# Reading a Nanobody Interface, One Mutation at a Time

The target is a putative toxin-antitoxin system toxin component of the PIN family, from Cytophagales.

Target sequence: MSAKRAILDTNLWISFLISKNTLIETLLSTKKLQLVFSNELLDEFIEVAKRPKLKAYFTSNSVENLLRLFSEYAELIEVTSVINICRDYKDNFLLALAIDSQADFLVTGDNDLLVLKNIRDTEIISFAELIEKLKA

Starting nanobody, the first incumbent: EVQLVESGGGLVQPGGSLRLSCTTSTSIRLLLRTGWYRQAPGKQRELVASIIIGGPTDYADSMKGRFTISRDNARNTVFLEMNNLTTEDTAVYYCNAGRTGRADSKNSYWGQGTQVTVSS

This is the structural model for those sequences.
């Protein structure tokens, strides 16, 4: 039984950590979802989590707990593809990660990505759409 | 395939210090977990210390405060600094690494080991 493999962008991770939403942890522990990430995506998350504006939400324990969650449940992918579809390098990197990982979903709130609908076999969807698809 | 090469073992007196090194054949940033295990004669291999992607570390209880694991991403090396050594620390020390967060045998790699002997 293989879980659906998904890339979640950094803003989603930050949002879930701030809201203390445990839905992602449940999806991972029940094997409904497999996270896919790369060093570049992890580096972005760590950088954002350290910003002074967000520091009050991210105690050292909460960041460490999230890193342990990644290490237990996530799959680390080396990204080698080069994609030049979007203007923003970070958007093109997420598309490259999707190609190299063969993820089922790229989950984002970014309209510049969402309008693409998919890249190869990866569907580009919102978090709400992800939840609807996991109900099936 | 990932190759792991340990170095830095040797003979040391009780109370002494030693630094072990493990060099990986791939970028260490592609390894979710790296760490050190040890095996004394007639005993099971046991965790000494591990470090996971992003920095968090774990230590066996008997090593806390005496041993420090760290890594140098530029040199693809993980280190174990061992202080205040006792004869109980005599063992072969093995570097271990994994591409997944779980200690899965197919995604887990081991070095050949380096001997540490604590004796007066």
């Amino acid at each position: 039984m293989s879980a659906k493999r998904a890339i979640l962008d950094t803003n989603l991770w930050i949002s879930f950590l701030i809201s203390k939403n445990t839905l992602i942890e449940t999806l991972l522990s029940t094997k409904k979802l497999q996270l896919v990430f790369s060093n570049e995506l992890l580096d972005e998350f760590i950088e954002v989590a350290k910003r002074p504006k967000l520091k009050a939400y991210f105690t050292s324990n909460s960041v460490e707990n999230l890193l342990r969650l990644f290490s237990e449940y996530a799959e680390l992918i080396e990204v080698t593809s080069v994609i030049n579809i979007c203007r923003d390098y970070k958007d093109n990197f997420l598309l490259a990660l999707a190609i190299d990982s063969q993820a089922d979903f790229l989950v984002t709130g970014d309209n510049d990505l969402l309008v693409l609908k998919n890249i190869r076999d990866t569907e580009i969807i919102s978090f709400a759409e992800l939840i609807e698809k996991l109900k099936a | 395939e990932v190759q792991l090469v340990e170095s830095g073992g040797g003979l040391v007196q009780p109370g002494g210090s030693l630094r072990l090194s493990c060099t990986t054949s791939t970028s260490i940033r592609l390894l979710l977990r790296t760490g050190w295990y040890r095996q004394a004669p007639g005993k099971q291999r046991e965790l000494v210390a591990s470090i996971i992607i992003g920095g968090p570390t774990d230590y066996a209880d008997s090593m806390k405060g005496r041993f420090t694991i760290s890594r140098d991403n530029a040199r693809n090396t993980v280190f174990l600094e061992m202080n205040n050594l006792t004869t109980e620390d005599t063992a072969v020390y093995y570097c271990n690494a994994g591409r997944t967060g779980r200690a899965d045998s197919k995604n887990s790699y081991w070095g050949q080991g380096t001997q540490v002997t604590v004796s007066s």

Every structure here is predicted, and every change in binding is computed from those predicted interfaces; nothing is measured. Residues are numbered sequentially along each chain.

## R29→Y

Our calculations indicate that R29→Y strongly disfavors complex formation with the target, so the incumbent stays as it is. Binder residue R29 sits in CDR1. In the incumbent its side chain forms a salt bridge with target D43, while it also packs against target N39 and its backbone hydrogen-bonds to that same residue. With Y29, the model does not settle on a reliable placement, so there are no new contacts to read. The likely problem is charge: tyrosine is large and can form hydrogen bonds, but it is neutral and cannot replace the salt bridge to an acidic residue.

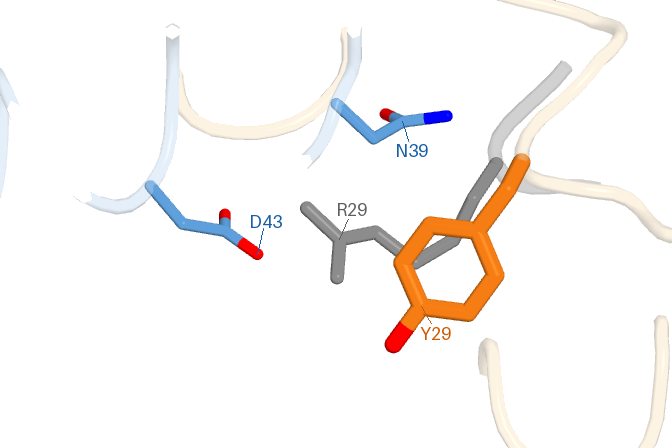
Close-up of R29→Y laid onto the earlier design's pose, with the old side chain in gray, the new one in orange and target residues N39 and D43 in blue. These views use one predicted model apiece and draw its polar contacts as dashes; the text follows the consensus of the predictions, so the two can differ.

## D58→Q

The D58→Q variant is set against the incumbent, and its predicted binding to the target is found to be inferior. The mutation is not carried forward. D58 lies in CDR2, where its negative charge pairs with the positive charge of target R68, a helix residue. Glutamine is polar and only a little longer, but it carries no charge. The variant's pose is too uncertain to show what Q58 does instead. Loss of the ionic partner for target R68 is the simplest inference, and it mirrors the previous case: here the binder supplies the acid and the target the base.

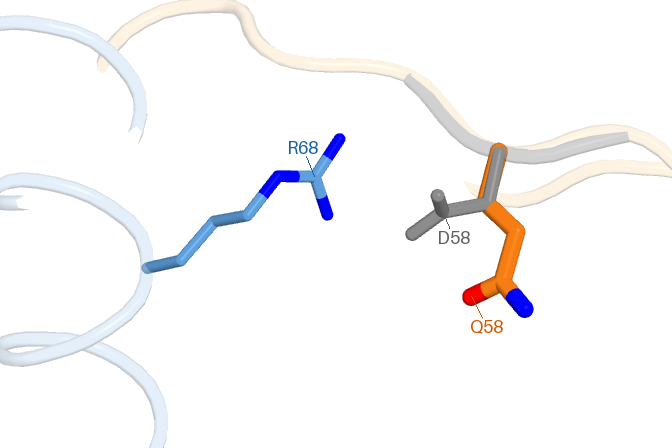
Close-up of D58→Q laid onto the earlier design's pose, with target residue R68 drawn.

## R29→V

Following R29→V, predicted binding to the target is greatly reduced, and the incumbent again stands. This variant returns to the CDR1 arginine that pairs with target D43 and rests on target N39. Valine is smaller than tyrosine, nonpolar and uncharged. Once more the model gives no dependable pose, so the fate of the neighboring contacts is unknown. Taken together, the two variants at position 29 are informative: one replacement is bulky and aromatic, the other compact and aliphatic, yet both fare very poorly. What they share is the missing positive charge, which probably matters more here than the size of the side chain.

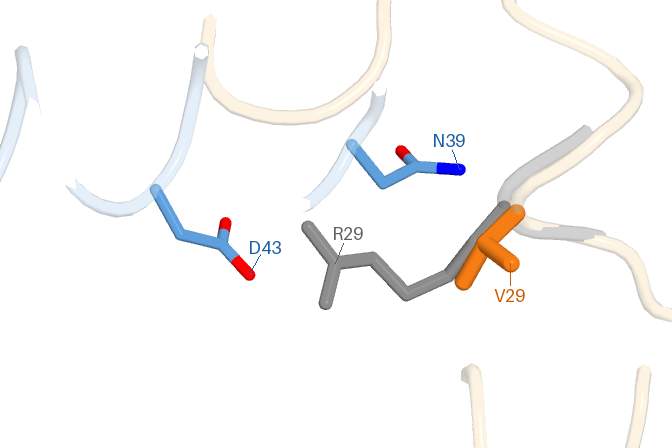
Close-up of R29→V laid onto the earlier design's pose, with target residues N39 and D43 drawn.

## G54→N

The effect of G54→N on predicted binding is detrimental, and the incumbent is kept. G54 is in CDR2. Having no side chain, it only grazes target L42, I46 and L67, a nonpolar patch on the target's helices. Asparagine adds both bulk and polarity at this point. The placement of N54 is not predicted with confidence, so the structure cannot say how the loop responds. A cautious inference is that the added side chain is hard to accommodate so close to the target. A light contact in the incumbent should not be mistaken for free space waiting to be filled.

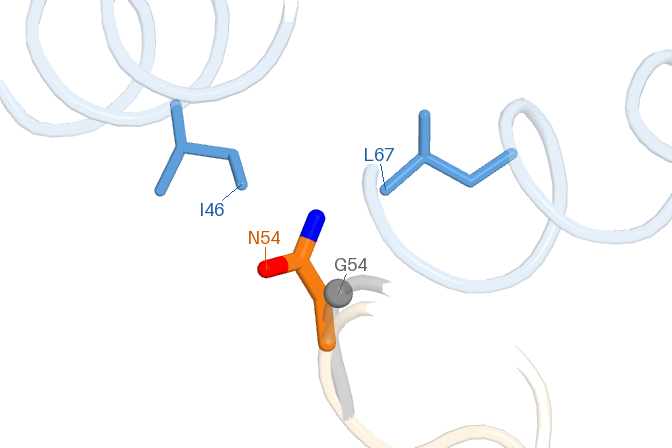
Close-up of G54→N, with target residues I46 and L67 drawn.

## L30→W + G54→V

The likely effect of L30→W + G54→V is that binding gets weaker, according to the prediction, and neither mutation is retained. L30, in CDR1, packs against target E78; tryptophan would place a much larger aromatic group there. G54, in CDR2, again makes only glancing contact with target L42, I46 and L67, and valine would add a nonpolar branched side chain. Neither new residue has a trustworthy pose. Because the mutations arrive together, the loss cannot be assigned to one of them. Extra bulk at position 54 may contribute, as it may have with asparagine, but W30 could equally be responsible.

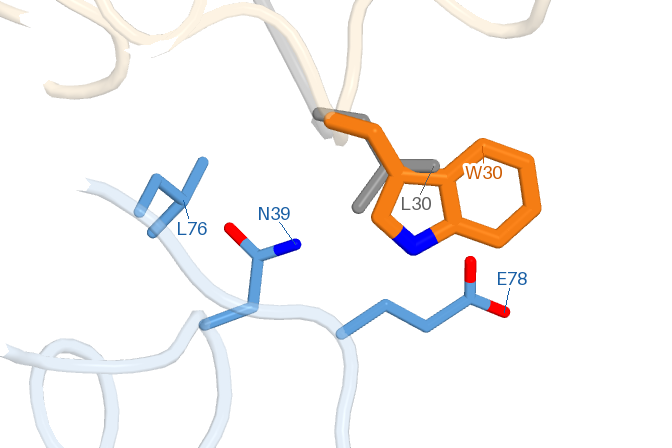
Close-up of L30→W, with target residues N39, L76 and E78 drawn.

## R102→E

Carrying R102→E, the binder is predicted to bind like the incumbent, which therefore remains unchanged. R102 belongs to CDR3 and, in this design, touches target E72 and Y73 only lightly. The mutation reverses the charge from positive to negative, a drastic change on paper, especially near an acidic target residue. Yet E102 makes no lasting contact with the target. The probable reason for the small effect is that the original arginine contributes little here, so little is lost with it. How far a mutation matters depends on what the residue is doing, as well as on how different the new side chain is.

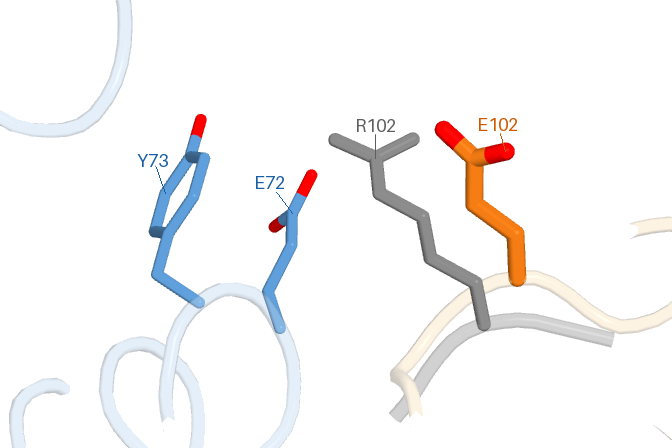
Close-up of R102→E, with target residues E72 and Y73 drawn.

## L31→F + K106→E

Our calculations indicate that L31→F + K106→E is neutral toward complex formation with the target, so the incumbent is left alone. L31, in CDR1, just brushes target L76, and F31 does the same: one nonpolar side chain replaces another at the margin. K106, in CDR3, has no steady target contact, and neither does E106, despite the reversed charge. The pair's neutral result fits these weak or absent contacts. Strictly, though, two small opposing effects could also cancel, and this variant cannot rule that out.

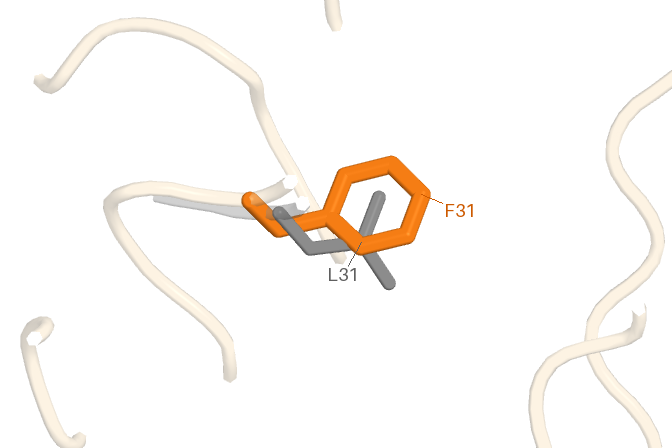
Close-up of L31→F, with no target residue close enough to be drawn.

## L32→R

The L32→R variant is set against the incumbent, and its predicted binding to the target is found to be far inferior. It is set aside. L32 sits in CDR1, next to L31, but has a much more substantial role: it packs against target F37 and L76, both nonpolar. Arginine brings a long, positively charged side chain to that surroundings. The model cannot place R32 reliably, so any replacement contacts remain unknown. The likely explanation is polarity, since neither of those target side chains offers a charge to pair with the arginine.

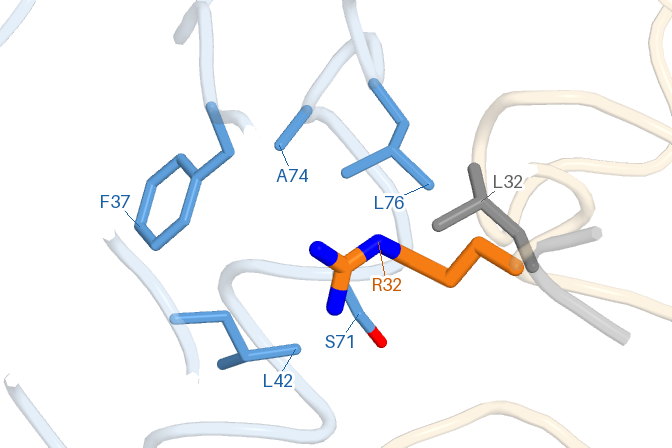
Close-up of L32→R, with target residues F37, L42, S71, A74 and L76 drawn.

## L32→M

Following L32→M, predicted binding to the target is enhanced, and this variant becomes the new incumbent. The position is the same CDR1 site, but the replacement is now nonpolar. Where L32 packs on target F37 and L76, M32 keeps target L76 and shifts to target S71 and A74. Methionine is unbranched and flexible, which may help it follow this part of the target surface while preserving the nonpolar character that arginine gives up. From here on, M32 is part of the design against which each variant is compared.

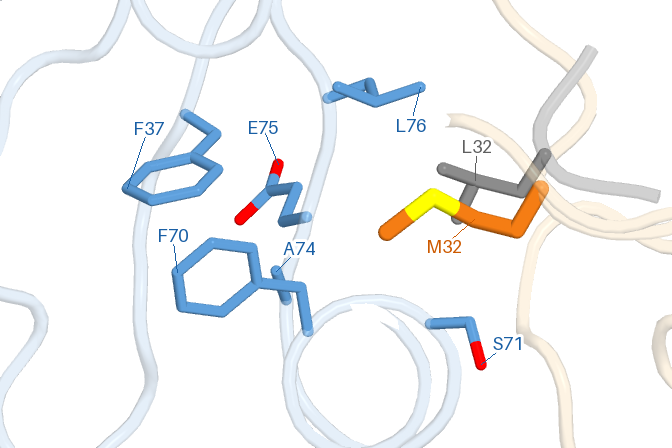
Close-up of L32→M, with target residues F37, F70, S71, A74, E75 and L76 drawn.

## P56→H

The effect of P56→H on predicted binding is strongly detrimental, and the incumbent with M32 is retained. P56 is a CDR2 residue that packs against target E64 and L67 on a helix. Histidine also has a ring, but it is a polar one, and larger than proline's. No confident placement is available for H56, so its contacts cannot be compared directly. A reasonable inference is that a polar side chain suits the neighborhood of target L67 less well than a nonpolar one.

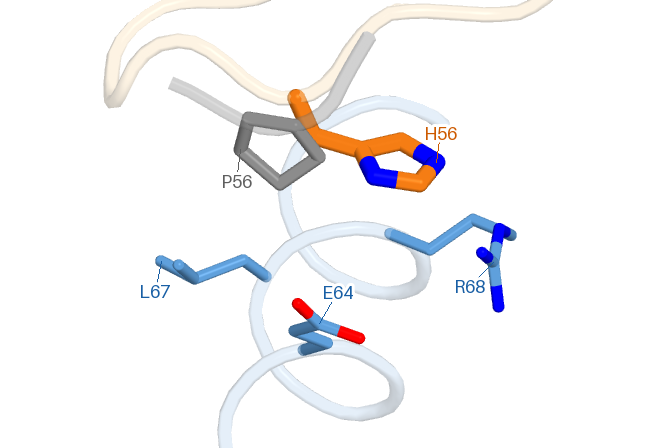
Close-up of P56→H, with target residues E64, L67 and R68 drawn.

## G101→K

The likely effect of G101→K is that binding gets much weaker, as the model sees it, and the glycine stays. G101 lies in CDR3, where its backbone shares a hydrogen bond with the backbone of target S71. Lysine adds a long, charged side chain, and the model no longer finds a dependable arrangement. The contacts do not explain the size of the loss: lysine has the same backbone groups available, so the new side chain does not by itself forbid that hydrogen bond.

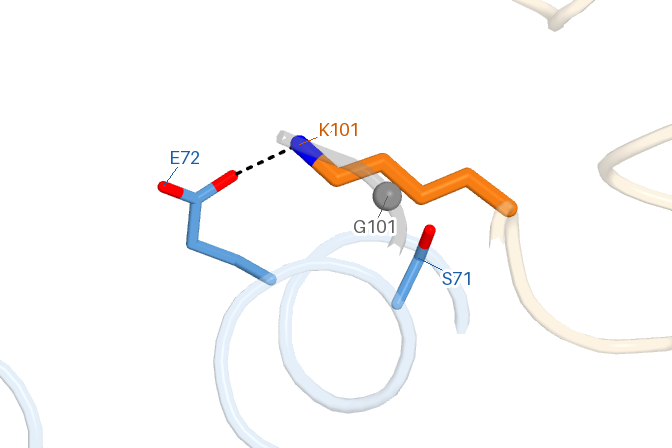
Close-up of G101→K, with target residues S71 and E72 drawn.

## P56→I + D104→F

Carrying P56→I + D104→F, the binder is predicted to bind better than the incumbent, and both mutations are carried forward. In CDR2, I56 retains the packing of P56 on target E64 and L67 and adds contact with target R68. Isoleucine is nonpolar, so it suits target L67. There is a cost nearby: the backbone of binder T57 loses its hydrogen bond to target R68. In CDR3, neither D104 nor F104 makes a steady target contact in these models. The visible gain is therefore at position 56, but the mutations are not tested separately, and the credit must remain shared.

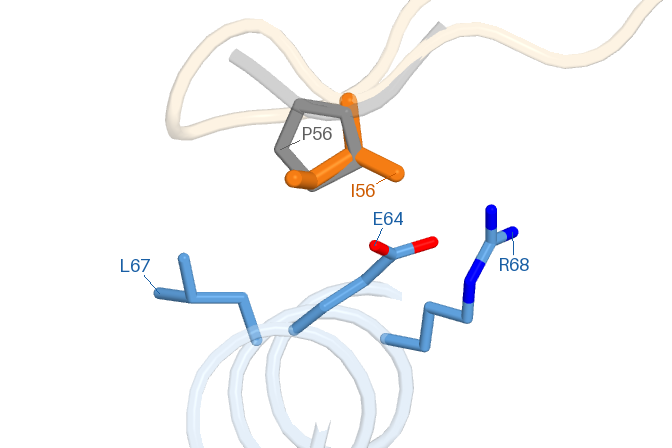
Close-up of P56→I, with target residues E64, L67 and R68 drawn.

## S108→N

Our calculations indicate that S108→N favors complex formation with the target, and N108 joins the incumbent. This CDR3 residue has no steady target contact before or after the change. Differences appear elsewhere: binder L30 packs on target E78, M32 reaches target E75, and the backbone of G101 hydrogen-bonds with the backbone of target A74. These shifts accompany the predicted improvement, but the contacts do not show how N108 would cause them. The mechanism is best left open.

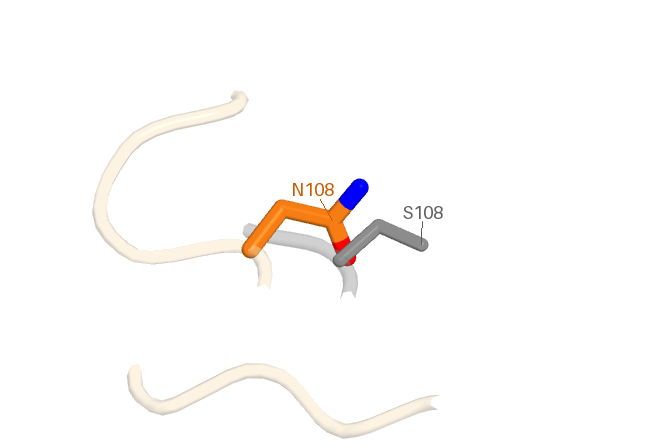
Close-up of S108→N, with no target residue close enough to be drawn.

## I52→T

The I52→T variant is set against the incumbent, and its predicted binding to the target is found to be far inferior. I52 is kept. This CDR2 residue packs against target R68 and S71; T52 holds on to target S71 but loses R68. Elsewhere, binder M32 no longer packs on target E75, nor I53 on target F70. Threonine is shorter than isoleucine and more polar, so it probably fills the interface less well.

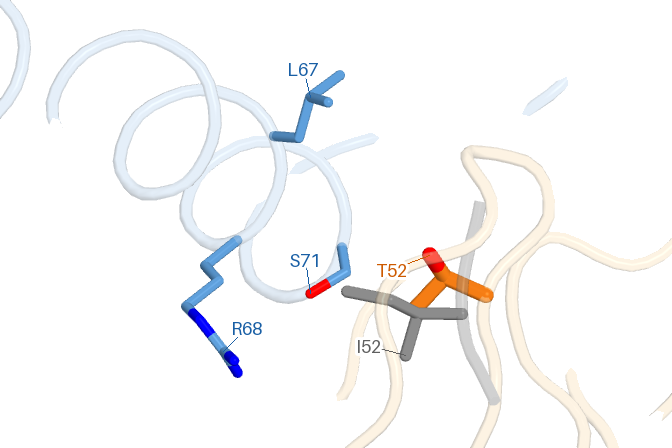
Close-up of I52→T, with target residues L67, R68 and S71 drawn.

## G101→K in the updated incumbent

Following G101→K, predicted binding to the target is enhanced this time, and K101 is carried forward. The mutation is the one tried earlier, but the binder around it now also contains I56, F104 and N108. The backbone of residue 101 gives up its bond with target A74 and hydrogen-bonds to target Q34 instead. Binder R33 gains packing on target S71 and a side-chain hydrogen bond to its backbone, while I53 gains packing on target L67. Against this, M32 loses target E75, and R102 loses both its salt bridge and its backbone hydrogen bond with target E72. The surrounding mutations evidently change the predicted verdict, though which of them matters is not isolated.

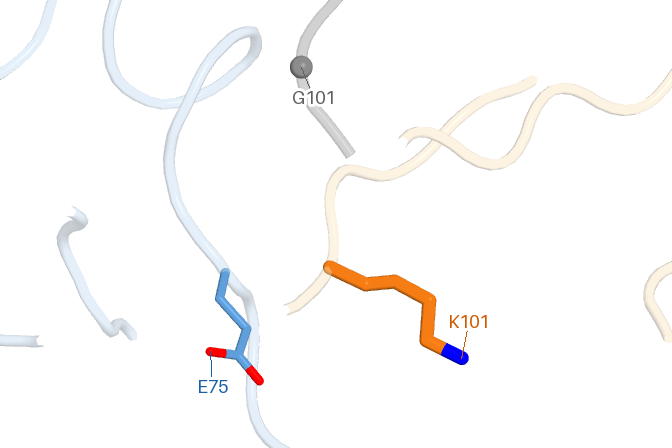
Close-up of G101→K with the old binder laid onto the new pose, and target residue E75 drawn.

## G54→W

The effect of G54→W on predicted binding is detrimental, and G54 remains. The glycine barely meets target I46 and L67, whereas W54 packs broadly on target L42, I46, L67, F70 and S71. Other contacts appear too, including a hydrogen bond from binder R29 to target N39. But R33 loses its interactions with target S71 and lies near target R68, which has the same charge, while I52 loses its packing on R68. A large aromatic side chain may gain its own contacts by disturbing its neighbors.

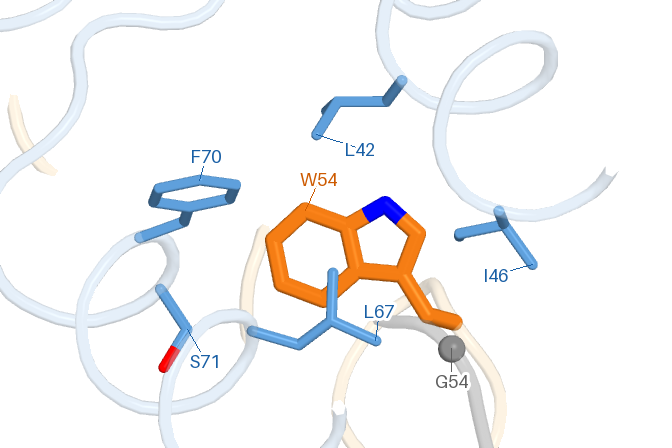
Close-up of G54→W, with target residues L42, I46, L67, F70 and S71 drawn.

## T100→L

The likely effect of T100→L is that binding gets weaker, in the model's estimate, and the threonine is kept. In CDR3, T100 packs on target Y73, and its side chain hydrogen-bonds to the backbone of target E72. L100 still packs on Y73 and adds A74, but its nonpolar side chain cannot make that hydrogen bond. Binder R33 also loses its contacts with target S71, and R99 its hydrogen bond to the backbone of target L76. The lost polar contact is a plausible part of the explanation.

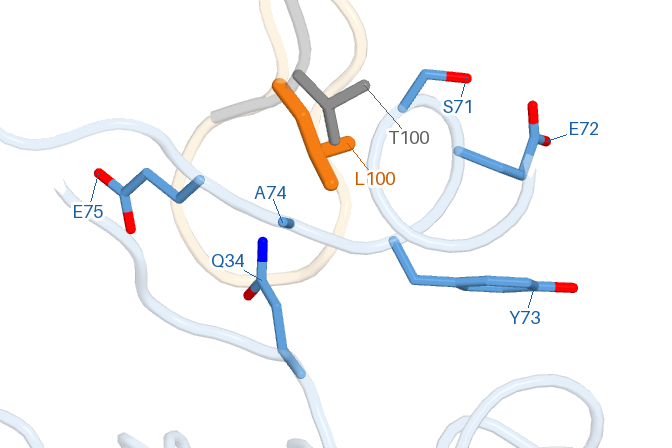
Close-up of T100→L, with target residues Q34, S71, E72, Y73, A74 and E75 drawn.

## I53→S + R102→Y

Carrying I53→S + R102→Y, the binder is predicted to bind worse than the incumbent, and neither mutation is adopted. In CDR2, I53 packs on target L42, L67, F70 and S71; the small, polar S53 only skims L42 and L67. In CDR3, R102 packs on target R5 despite their like charges, and its side chain hydrogen-bonds to the backbone of target S101. Y102 keeps the packing but not that bond. Either change could weaken the interface, and this variant does not separate them.

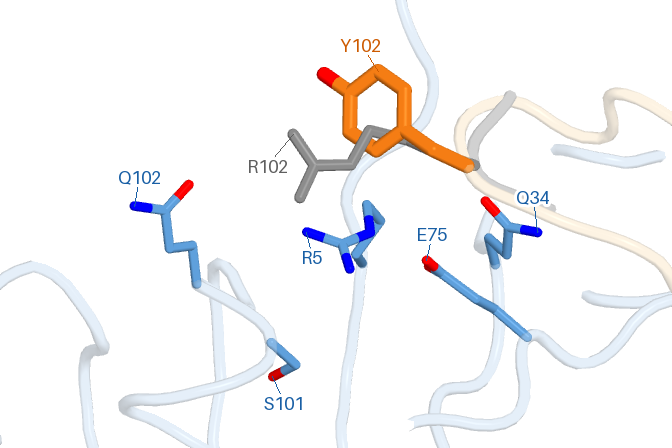
Close-up of R102→Y, with target residues R5, Q34, E75, S101 and Q102 drawn.

## The final design

The overall best is the variant that brings in K101 on top of M32, I56, F104 and N108. It is predicted to bind far better than the starting nanobody, and its modelled interface is confident.

Final nanobody: EVQLVESGGGLVQPGGSLRLSCTTSTSIRLLMRTGWYRQAPGKQRELVASIIIGGITDYADSMKGRFTISRDNARNTVFLEMNNLTTEDTAVYYCNAGRTKRAFSKNNYWGQGTQVTVSS

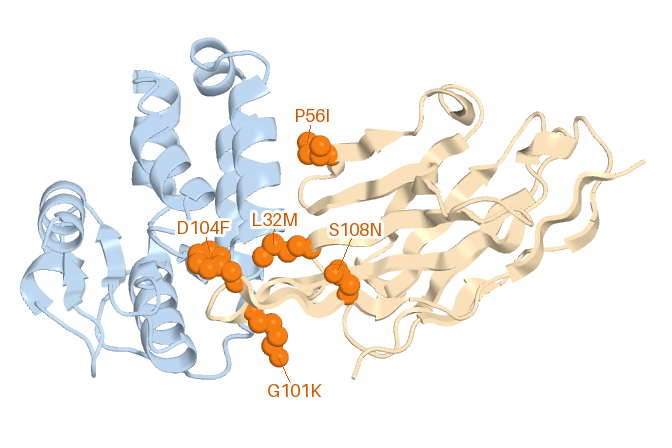
The whole final complex, with the target in pale blue, the binder in pale orange and the side chains that differ from the start shown as orange spheres.

## What this target wants from a binder

The predictions favor opposite charges at two binder positions. Position 29 needs a positive side chain to face target D43; both neutral replacements fare far worse. Position 58 favors a negative one to face target R68.

Between these, the predictions favor nonpolar side chains. Methionine does better than leucine at position 32, and arginine does far worse. Isoleucine is preferred to threonine at position 52. At position 56, histidine is strongly disfavored, while isoleucine does well in company with F104. That phenylalanine packs on target A3, K31, Q34 and Y73 in the final model, but its separate contribution is unknown. Isoleucine at position 53 also looks well suited, though its only test is shared with R102→Y.

Position 54 is best left as glycine: asparagine and tryptophan each weaken predicted binding, and valine fails in a pair. At position 100, threonine is favored over leucine, consistent with its hydrogen bond to the target's backbone.

Position 101 calls for caution, because lysine is disfavored in one background and favored in another. It is worth retesting a rejected mutation once its surroundings change. Position 108 shows that a helpful residue need not touch the target, and W54 that more contact need not mean stronger predicted binding. Above all, the predictions favor keeping the charge pairs, keeping the central contacts nonpolar, and avoiding bulk where the binder has only a glycine.